Designing a minibinder for a YdhG-like protein

The starting design is a helical minibinder of 88 residues that sits against the strands and loops of a YdhG-like domain-containing protein from Hyphomonadaceae. The structures and binding outcomes described here all come from computation, not experiment.

Target sequence: MPLPKAVAGYFDKLEGPMKAVAIRLSEAVYERGPHLKATYAWGQPCWIGNERVVSIMAHARHCNLQLWSGARMAEQYFGRIEGSGKMLRHVKVRSPDEIDDELIDIIDRAIQLDQDAPVRVR

Starting design: MNPKEKKKKREELLYKIVKEIVKPYEEMGKTAKDFYIENTEDELYEIAKKYAKKYAKELEKVGVDPENTLEQAMLIINALEDYIKEQQ

Structure prediction before any mutation:
């Protein structure tokens, strides 16, 4: 998967078991939204369609799939989408097995919301 | 603390943090809007992240996830935006 240098550098510098999870998440994002542009912003990889769609940040024991339109979709996923921001929400991903059909549907929904009604920031 | 009270306390804390962030600018005779405009998105993120770390325990007490630094920073930035709107 071809990534801009700054984004590739983020993943390359990761250590520990969450590196593989973060890379698998980025591959899932690319597979579902190959039109999305990967960039480095807000201290982490960010995928942009019409506006910001998702970001990925790895922590020691989980990754966050950040959903820039997450509030508009959170009720549809039975508590899997977490967070208390006005629009930003996230899904915690702790293993490759959690990149399941529901997470793929979450990614697809985030992409569709960007196509239908992109969220402007600033 | 019930959800409504927790949300109110969170908003009060976020405004306290915002006022602290903009105070040096306002003391120079500039506005919170000037501060917001004169910083890039990444600069605002780094400033907001610094203050989220300073107030990490207080933010956790009012329901802010201590492990999501982007969410913490965006809560502060959104509160700054609200603060600016209230001044207009």
């Amino acid at each position: 998967m071809p990534l801009p240098k700054a984004v590739a550098g983020y993943f390359d510098k990761l250590e520990g078991p969450m590196k593989a999870v973060a890379i698998r998440l980025s591959e899932a994002v690319y597979e579902r939204g190959p039109h999305l542009k990967a960039t480095y912003a807000w201290g982490q990889p960010c995928w942009i369609g019409n506006e910001r769609v998702v970001s990925i940040m790895a922590h020691a024991r989980h990754c966050n799939l950040q959903l820039w339109s997450g509030a508009r979709m959170a009720e549809q996923y039975f508590g899997r989408i977490e967070g208390s921001g006005k629009m930003l929400r996230h899904v915690k991903v702790r293993s490759p097995d959690e990149i399941d059909d529901e997470l793929i549907d979450i990614i697809d929904r985030a992409i569709q919301l960007d196509q239908d009604a992109p969220v402007r920031v600033r | 603390m019930n959800p409504k009270e927790k949300k109110k306390k969170r908003e009060e804390l976020l405004y306290k943090i915002v006022k602290e962030i903009v105070k040096p600018y306002e003391e120079m005779g500039k506005t919170a809007k000037d501060f917001y405009i004169e910083n890039t998105e990444d600069e605002l993120y780094e400033i907001a992240k610094k203050y989220a770390k300073k107030y990490a325990k207080e933010l956790e007490k009012v329901g802010v996830d201590p492990e999501n630094t982007l969410e913490q920073a965006m809560l502060i930035i959104n509160a700054l935006e609200d603060y600016i709107k209230e001044q207009q």

The binder's fourth helix lays L70 and M74 against the target's W42, W68 and L88, and sets D82 beside the target's K86. The loop before it reaches the target's H59, Q66, H90 and K92. The third helix meets the target's W42, and the second holds its terminal R122.

Each design is compared with the template, the best design so far, which is initially the starting design. All substitutions are in the binder.

What happens when Y36Q, I37E and Y45V are combined? The binder's Y36 and Y45 rest against the target's R122 and W42 respectively, each with a backbone hydrogen bond, while I37 has no steady contact.

Result: Predicted binding is greatly reduced, and the model finds no reliable pose. Removing both aromatic rings may be costly, but the substitutions cannot be judged separately.

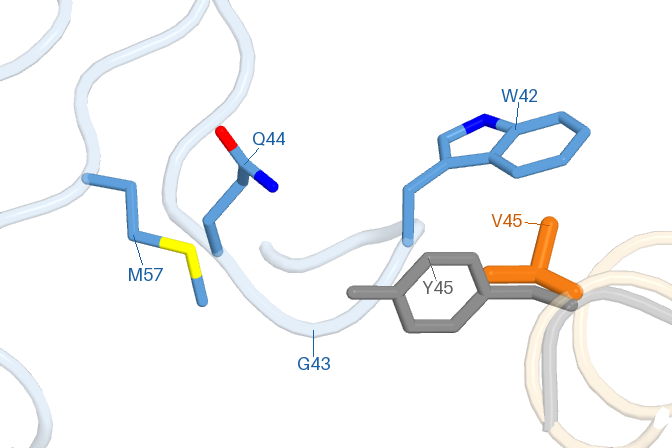
Y45V is overlaid on the template's pose near target W42, Q44 and M57, with the old side chain gray, the new one orange and target residues blue. Throughout, dashed lines are the polar contacts of just the one model drawn; the text counts only contacts that most of the models share.

How does Y36H fare together with N68T? Y36 lies along the target's R122, and the binder's loop residue N68 hydrogen-bonds to the target's Q66 and H90.

Result: This design falls far behind in the prediction, with its placement uncertain. Threonine may not reach asparagine's partners, though the smaller ring at 36 could also be responsible.

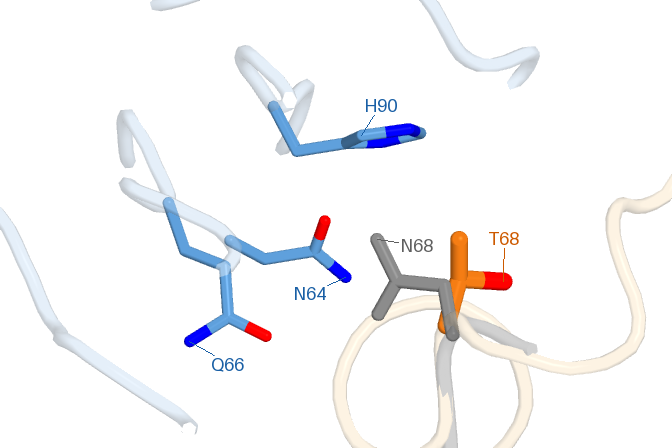
N68T is shown with target N64, Q66 and H90.

What does E71I do alone? E71, on the binder's fourth helix, touches the target's G83 and hydrogen-bonds to its S84.

Result: It is predicted to weaken binding sharply, leaving no dependable pose. Isoleucine's side chain cannot form hydrogen bonds and probably suits this polar loop poorly.

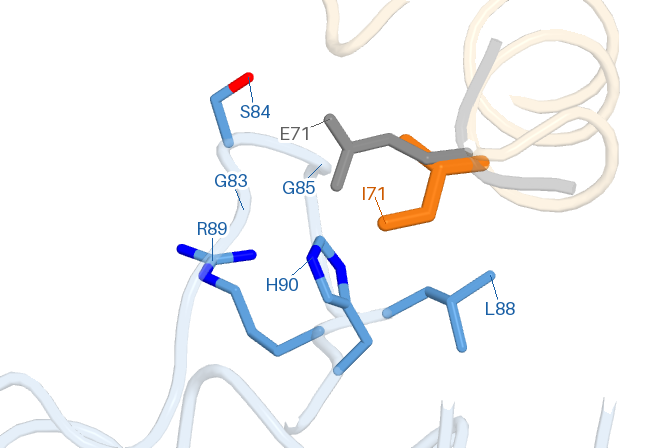
E71I is shown with target G83, S84, G85 and H90.

What about Y36R, L44A and E71D together? Y36 lies against the target's R122, the binder's third-helix L44 only grazes it, and E71 bonds to the target's S84.

Result: Predicted binding drops steeply, and the pose is unresolved. An arginine at 36 might repel the target's arginine, but either shortened side chain could also contribute.

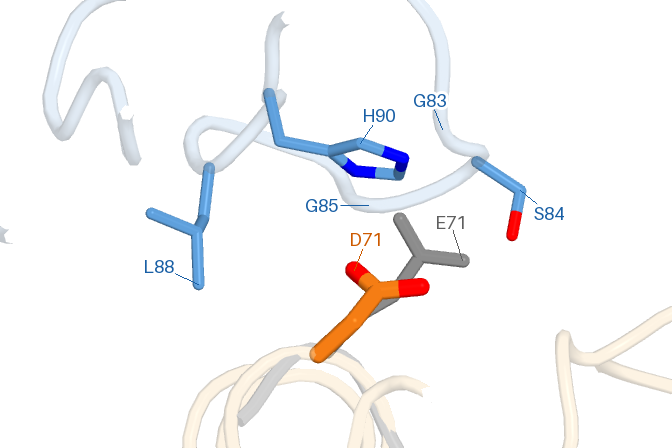
E71D is shown with target G83, S84, G85 and H90.

What follows from reversing a charge with E67R? E67, in the binder's loop, touches the target's H62 and makes a backbone hydrogen bond with its H59.

Result: The design comes out behind in the prediction and has no trustworthy pose. A positive charge may be unwelcome near the target's K92.

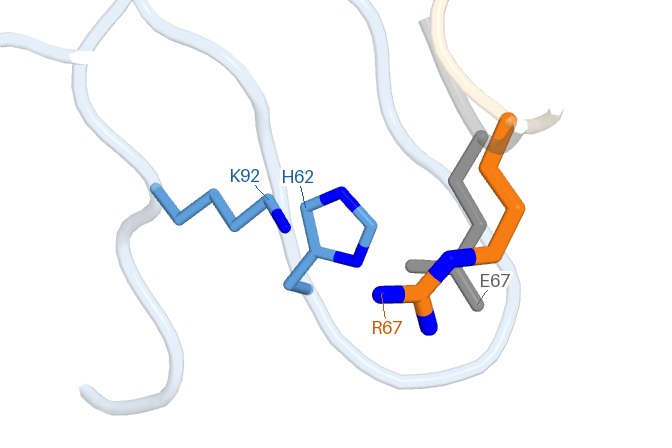
E67R is shown with target H62 and K92.

How does N78D affect the interface? N78, on the binder's fourth helix, rests against the target's K86.

Result: N78D is predicted to strengthen binding, and this design becomes the template. D78 keeps the contact, although the binder's E41 loses its salt bridge to the target's R52. Aspartate has nearly the same shape as asparagine, so attraction to the lysine is the likely benefit.

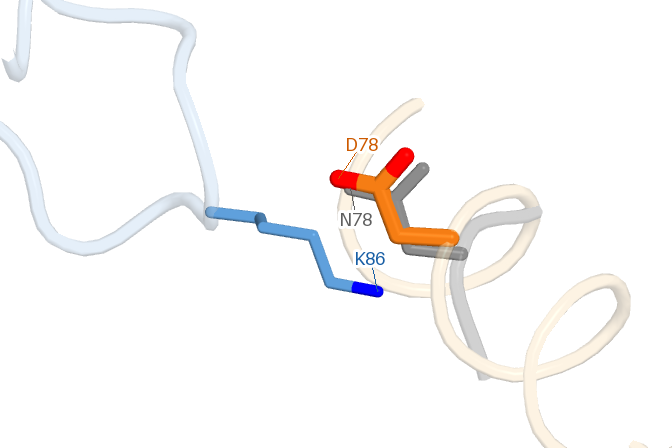
N78D is shown with target K86.

What happens with E67N? In this template, E67 has backbone hydrogen bonds with the target's H59 and N64, touches its H62 and forms a salt bridge with its K92.

Result: Predicted binding is reduced. N67 retains only the bond to H59, suggesting that glutamate's charge and reach are useful here.

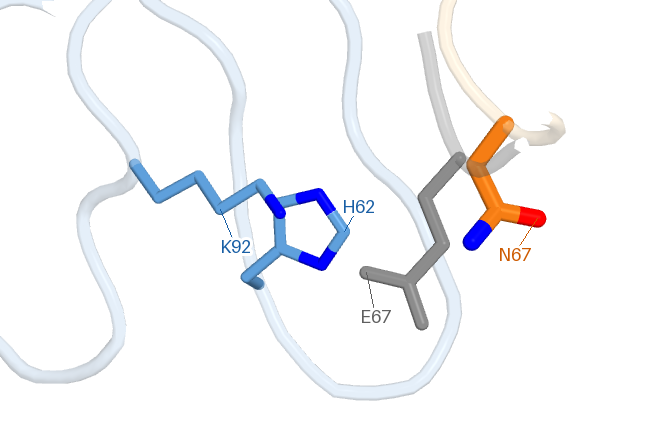
E67N is shown with target H62 and K92.

How do T40V, N68W and E71V fare as a set? The binder's loop residue T40 brushes the target's R122. N68 hydrogen-bonds to the target's Q66 and H90, and E71 to its S84 and H90.

Result: The prediction puts this design far behind, without a settled pose. Replacing polar groups with hydrophobic ones probably dismantles the bonding around the target's H90, though no single substitution can be blamed.

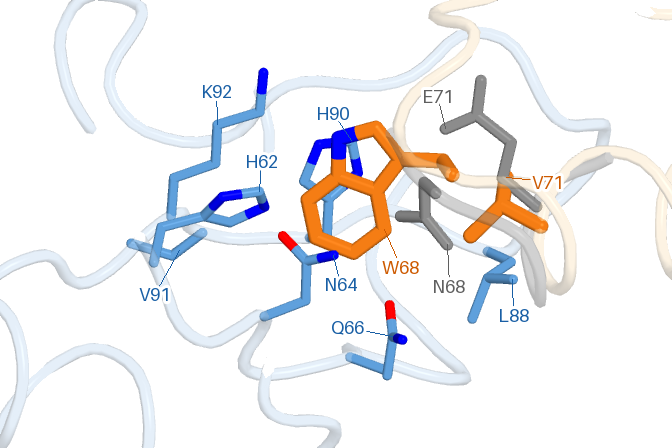
N68W and E71V are overlaid on the template's pose near target Q66, L88, H90 and K92.

What is the effect of Y45Q? Y45, on the binder's third helix, leans on the target's W42 and hydrogen-bonds to its backbone.

Result: The substitution is predicted to weaken binding. Q45 still touches the tryptophan but loses the hydrogen bond, and the binder's E41 and D42 lose contacts with it too. New polar contacts elsewhere do not compensate. Tyrosine's long, rigid side chain probably helps seat this helix.

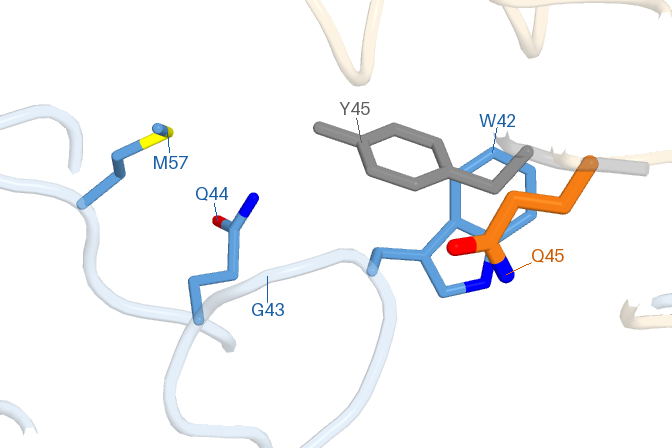
Y45Q is shown with target W42, G43, Q44 and M57.

What comes of pairing Y36L with L70S? Y36 contacts and hydrogen-bonds to the target's R122, while the binder's L70 nestles among the target's W42, Q66, W68 and L88.

Result: Predicted binding is much reduced. L36 still touches R122, but both it and the binder's N39 lack their backbone bonds to that residue. S70 instead touches the target's M57 and bonds to its H59 and N64. Vacating the hydrophobic patch is a plausible cost, though the effects are not separated.

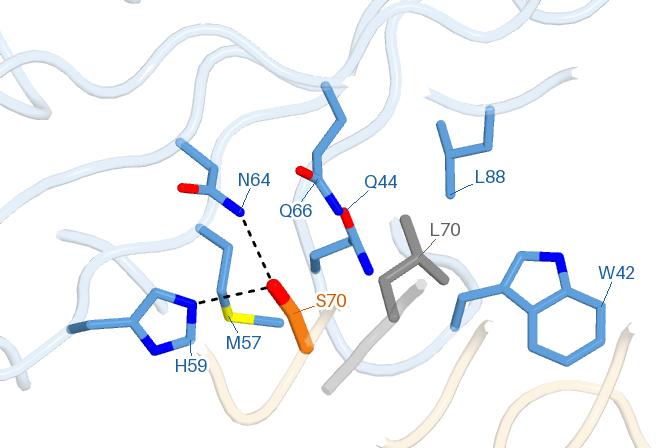
L70S is shown with target W42, M57, H59, N64, Q66 and L88.

What does L70F do in that patch? The binder's leucine contacts the target's W42, Q66, W68 and L88.

Result: It comes out behind in the prediction. F70 keeps those partners and adds the target's M57, and new polar contacts appear elsewhere. The contacts do not explain the loss, though the ring may fit less comfortably than leucine.

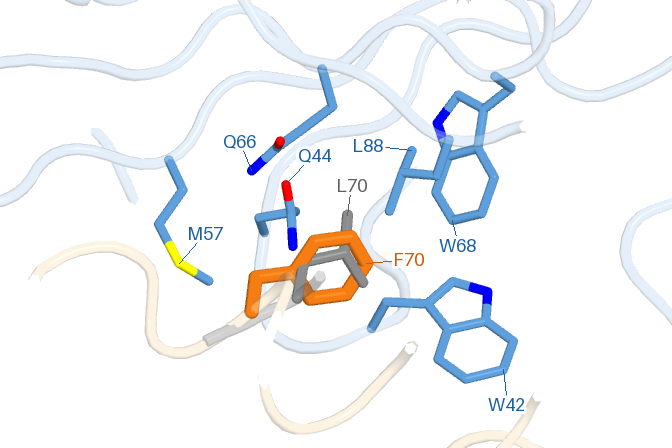
L70F is shown with target W42, M57, Q66, W68 and L88.

How does E67S behave alongside E71D? E67 reaches the target's H59, H62, N64 and K92, while E71 touches its G83 and bonds to its S84 and H90.

Result: The pair is predicted to weaken binding substantially. S67 makes only a hydrogen bond to the target's K92, and D71 merely skims the loop around its S84. Both side chains may be too short for their former roles.

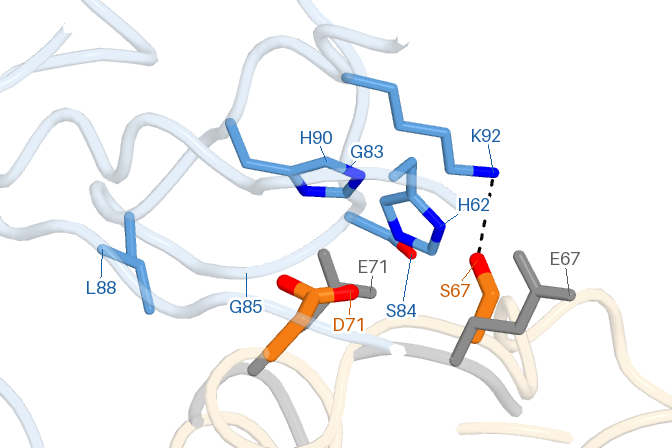
E67S and E71D are shown with target H62, S84, H90 and K92.

And what of E71D by itself? The template's glutamate hydrogen-bonds to the target's S84 and H90.

Result: Predicted binding is reduced, though less than with E67S included. D71 loses those bonds and only grazes the loop. Since the charge is the same, reach probably matters.

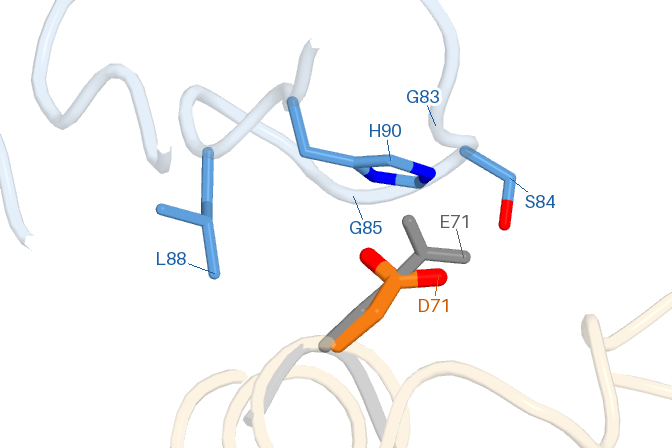
E71D is shown with target G83, S84, G85 and H90.

What do M28K, I37K and K50E do together? M28 on the binder's first helix and K50 on its third have no steady target contact, and I37 on its second just brushes the target's R122.

Result: The design comes out ahead in the prediction, and all three substitutions enter the template. Their own contacts are unchanged. Elsewhere, the binder's E41 regains the target's R52 and L70 reaches the target's Q44, while E71 loses some contact with the S84 loop. The benefit may be indirect, and it cannot be assigned to one substitution.

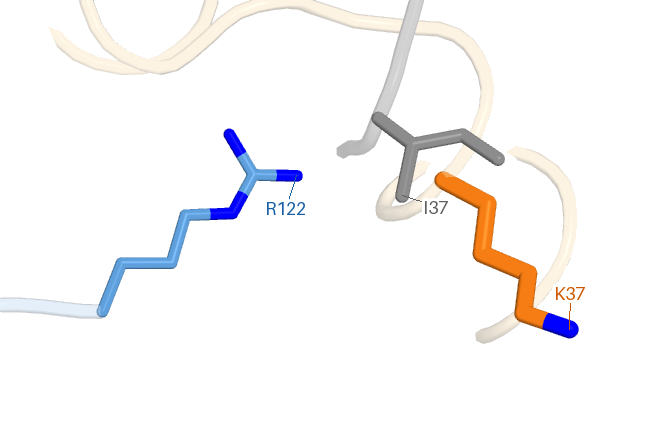
I37K is shown with target R122.

How does E67N fare in this template? Here E67 makes only glancing contact with the target's H59 and H62.

Result: Predicted binding falls sharply. N67 makes a backbone bond with the target's H59 and the binder's E71 gains hydrogen bonds, while its D42 loses one to the target's W42. These shifts do not explain so large a drop, but the missing negative charge may contribute.

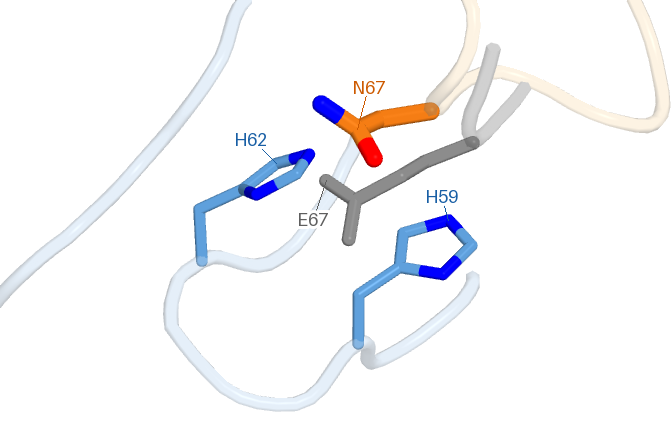
E67N is shown with target H59 and H62.

What is the effect of E81N? E81, on the binder's fourth helix, lightly touches the target's V121.

Result: This design trails the template in the prediction. N81 has no steady contact, and hydrogen bonds shift elsewhere without offering a clear explanation. Glutamate may help through its longer-range charge or its greater tendency to form helices.

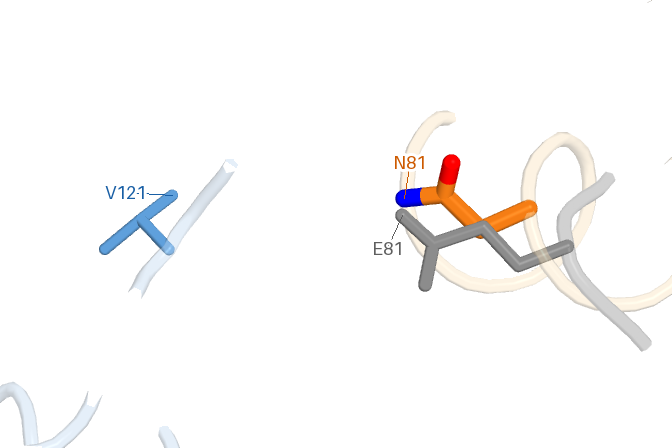
E81N is shown with target V121.

What happens when Y15K accompanies Y36W? Y15, on the binder's first helix, has no steady target contact. Y36 lies against the target's R122 and makes a backbone bond with it.

Result: Predicted binding is improved, and both substitutions join the template. K15 stays clear of the target, while W36 preserves both interactions. The binder's L44 now settles against R122 too, although its M74 leaves the target's W42. A broader ring may suit the arginine, but Y15K could share the credit.

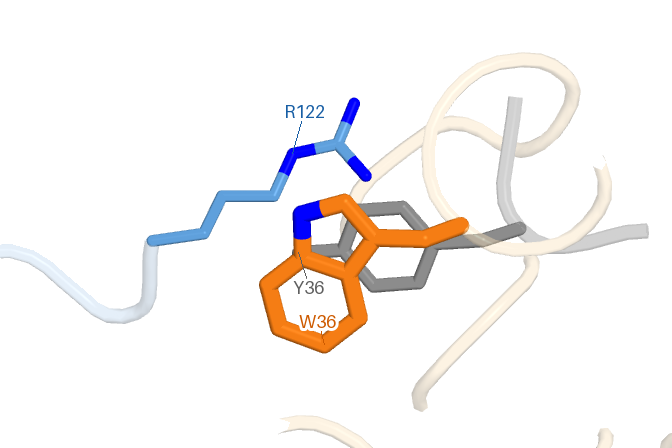
Y36W is shown with target R122.

How does I77N fare? I77, on the binder's fourth helix, makes slight contact with the target's V121.

Result: It is predicted to weaken binding. N77 only skims the target's W42, V121 and R122. The binder's E41 moves from the target's V121 toward its W42, and the binder's L44 loses R122. Isoleucine may support the hydrophobic packing and the helix better than asparagine.

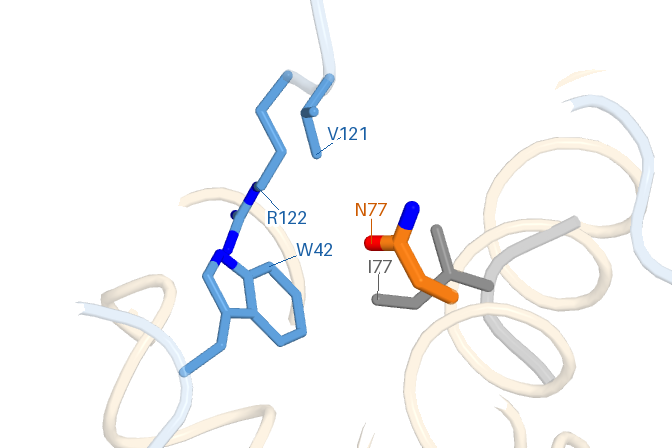
I77N is shown with target W42, V121 and R122.

The best design overall carries Y15K, M28K, Y36W, I37K, K50E and N78D. It comes out far ahead of the start in the prediction, with a confidently modelled interface.

Final design: MNPKEKKKKREELLKKIVKEIVKPYEEKGKTAKDFWKENTEDELYEIAKEYAKKYAKELEKVGVDPENTLEQAMLIIDALEDYIKEQQ

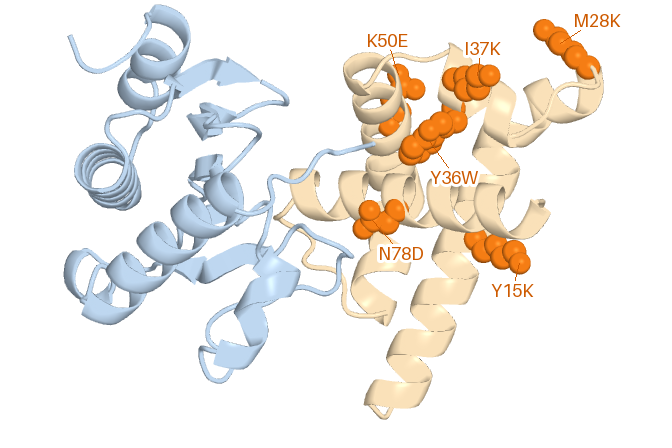
The final complex shows the target in pale blue and the binder in pale orange, with side chains that differ from the start as orange spheres.

Against this target, the predictions favor a closely fitted hydrophobic center. The binder's L70 and M74 cover the target's W68 and L88, while L70 and Y45 hold the target's W42. Leucine is preferred to phenylalanine at 70, tyrosine to glutamine at 45, and isoleucine to asparagine at 77. A large aromatic at binder position 36 appears to suit the target's R122, although that position was only changed alongside others.

Around this center, the predictions favor acids facing the target's basic residues: the binder's D78 and D82 at K86, D65 at K92 and E41 at R52. The binder's N68 supplies hydrogen bonds to the target's Q66 and H90. Glutamate is favored at binder positions 67, 71 and 81, even though 71 and 81 make no prominent contact in the final model. The changes to avoid are shortening or neutralizing these glutamates, placing a positive charge at 67, and putting hydrophobic side chains against the target's polar S84 and H90.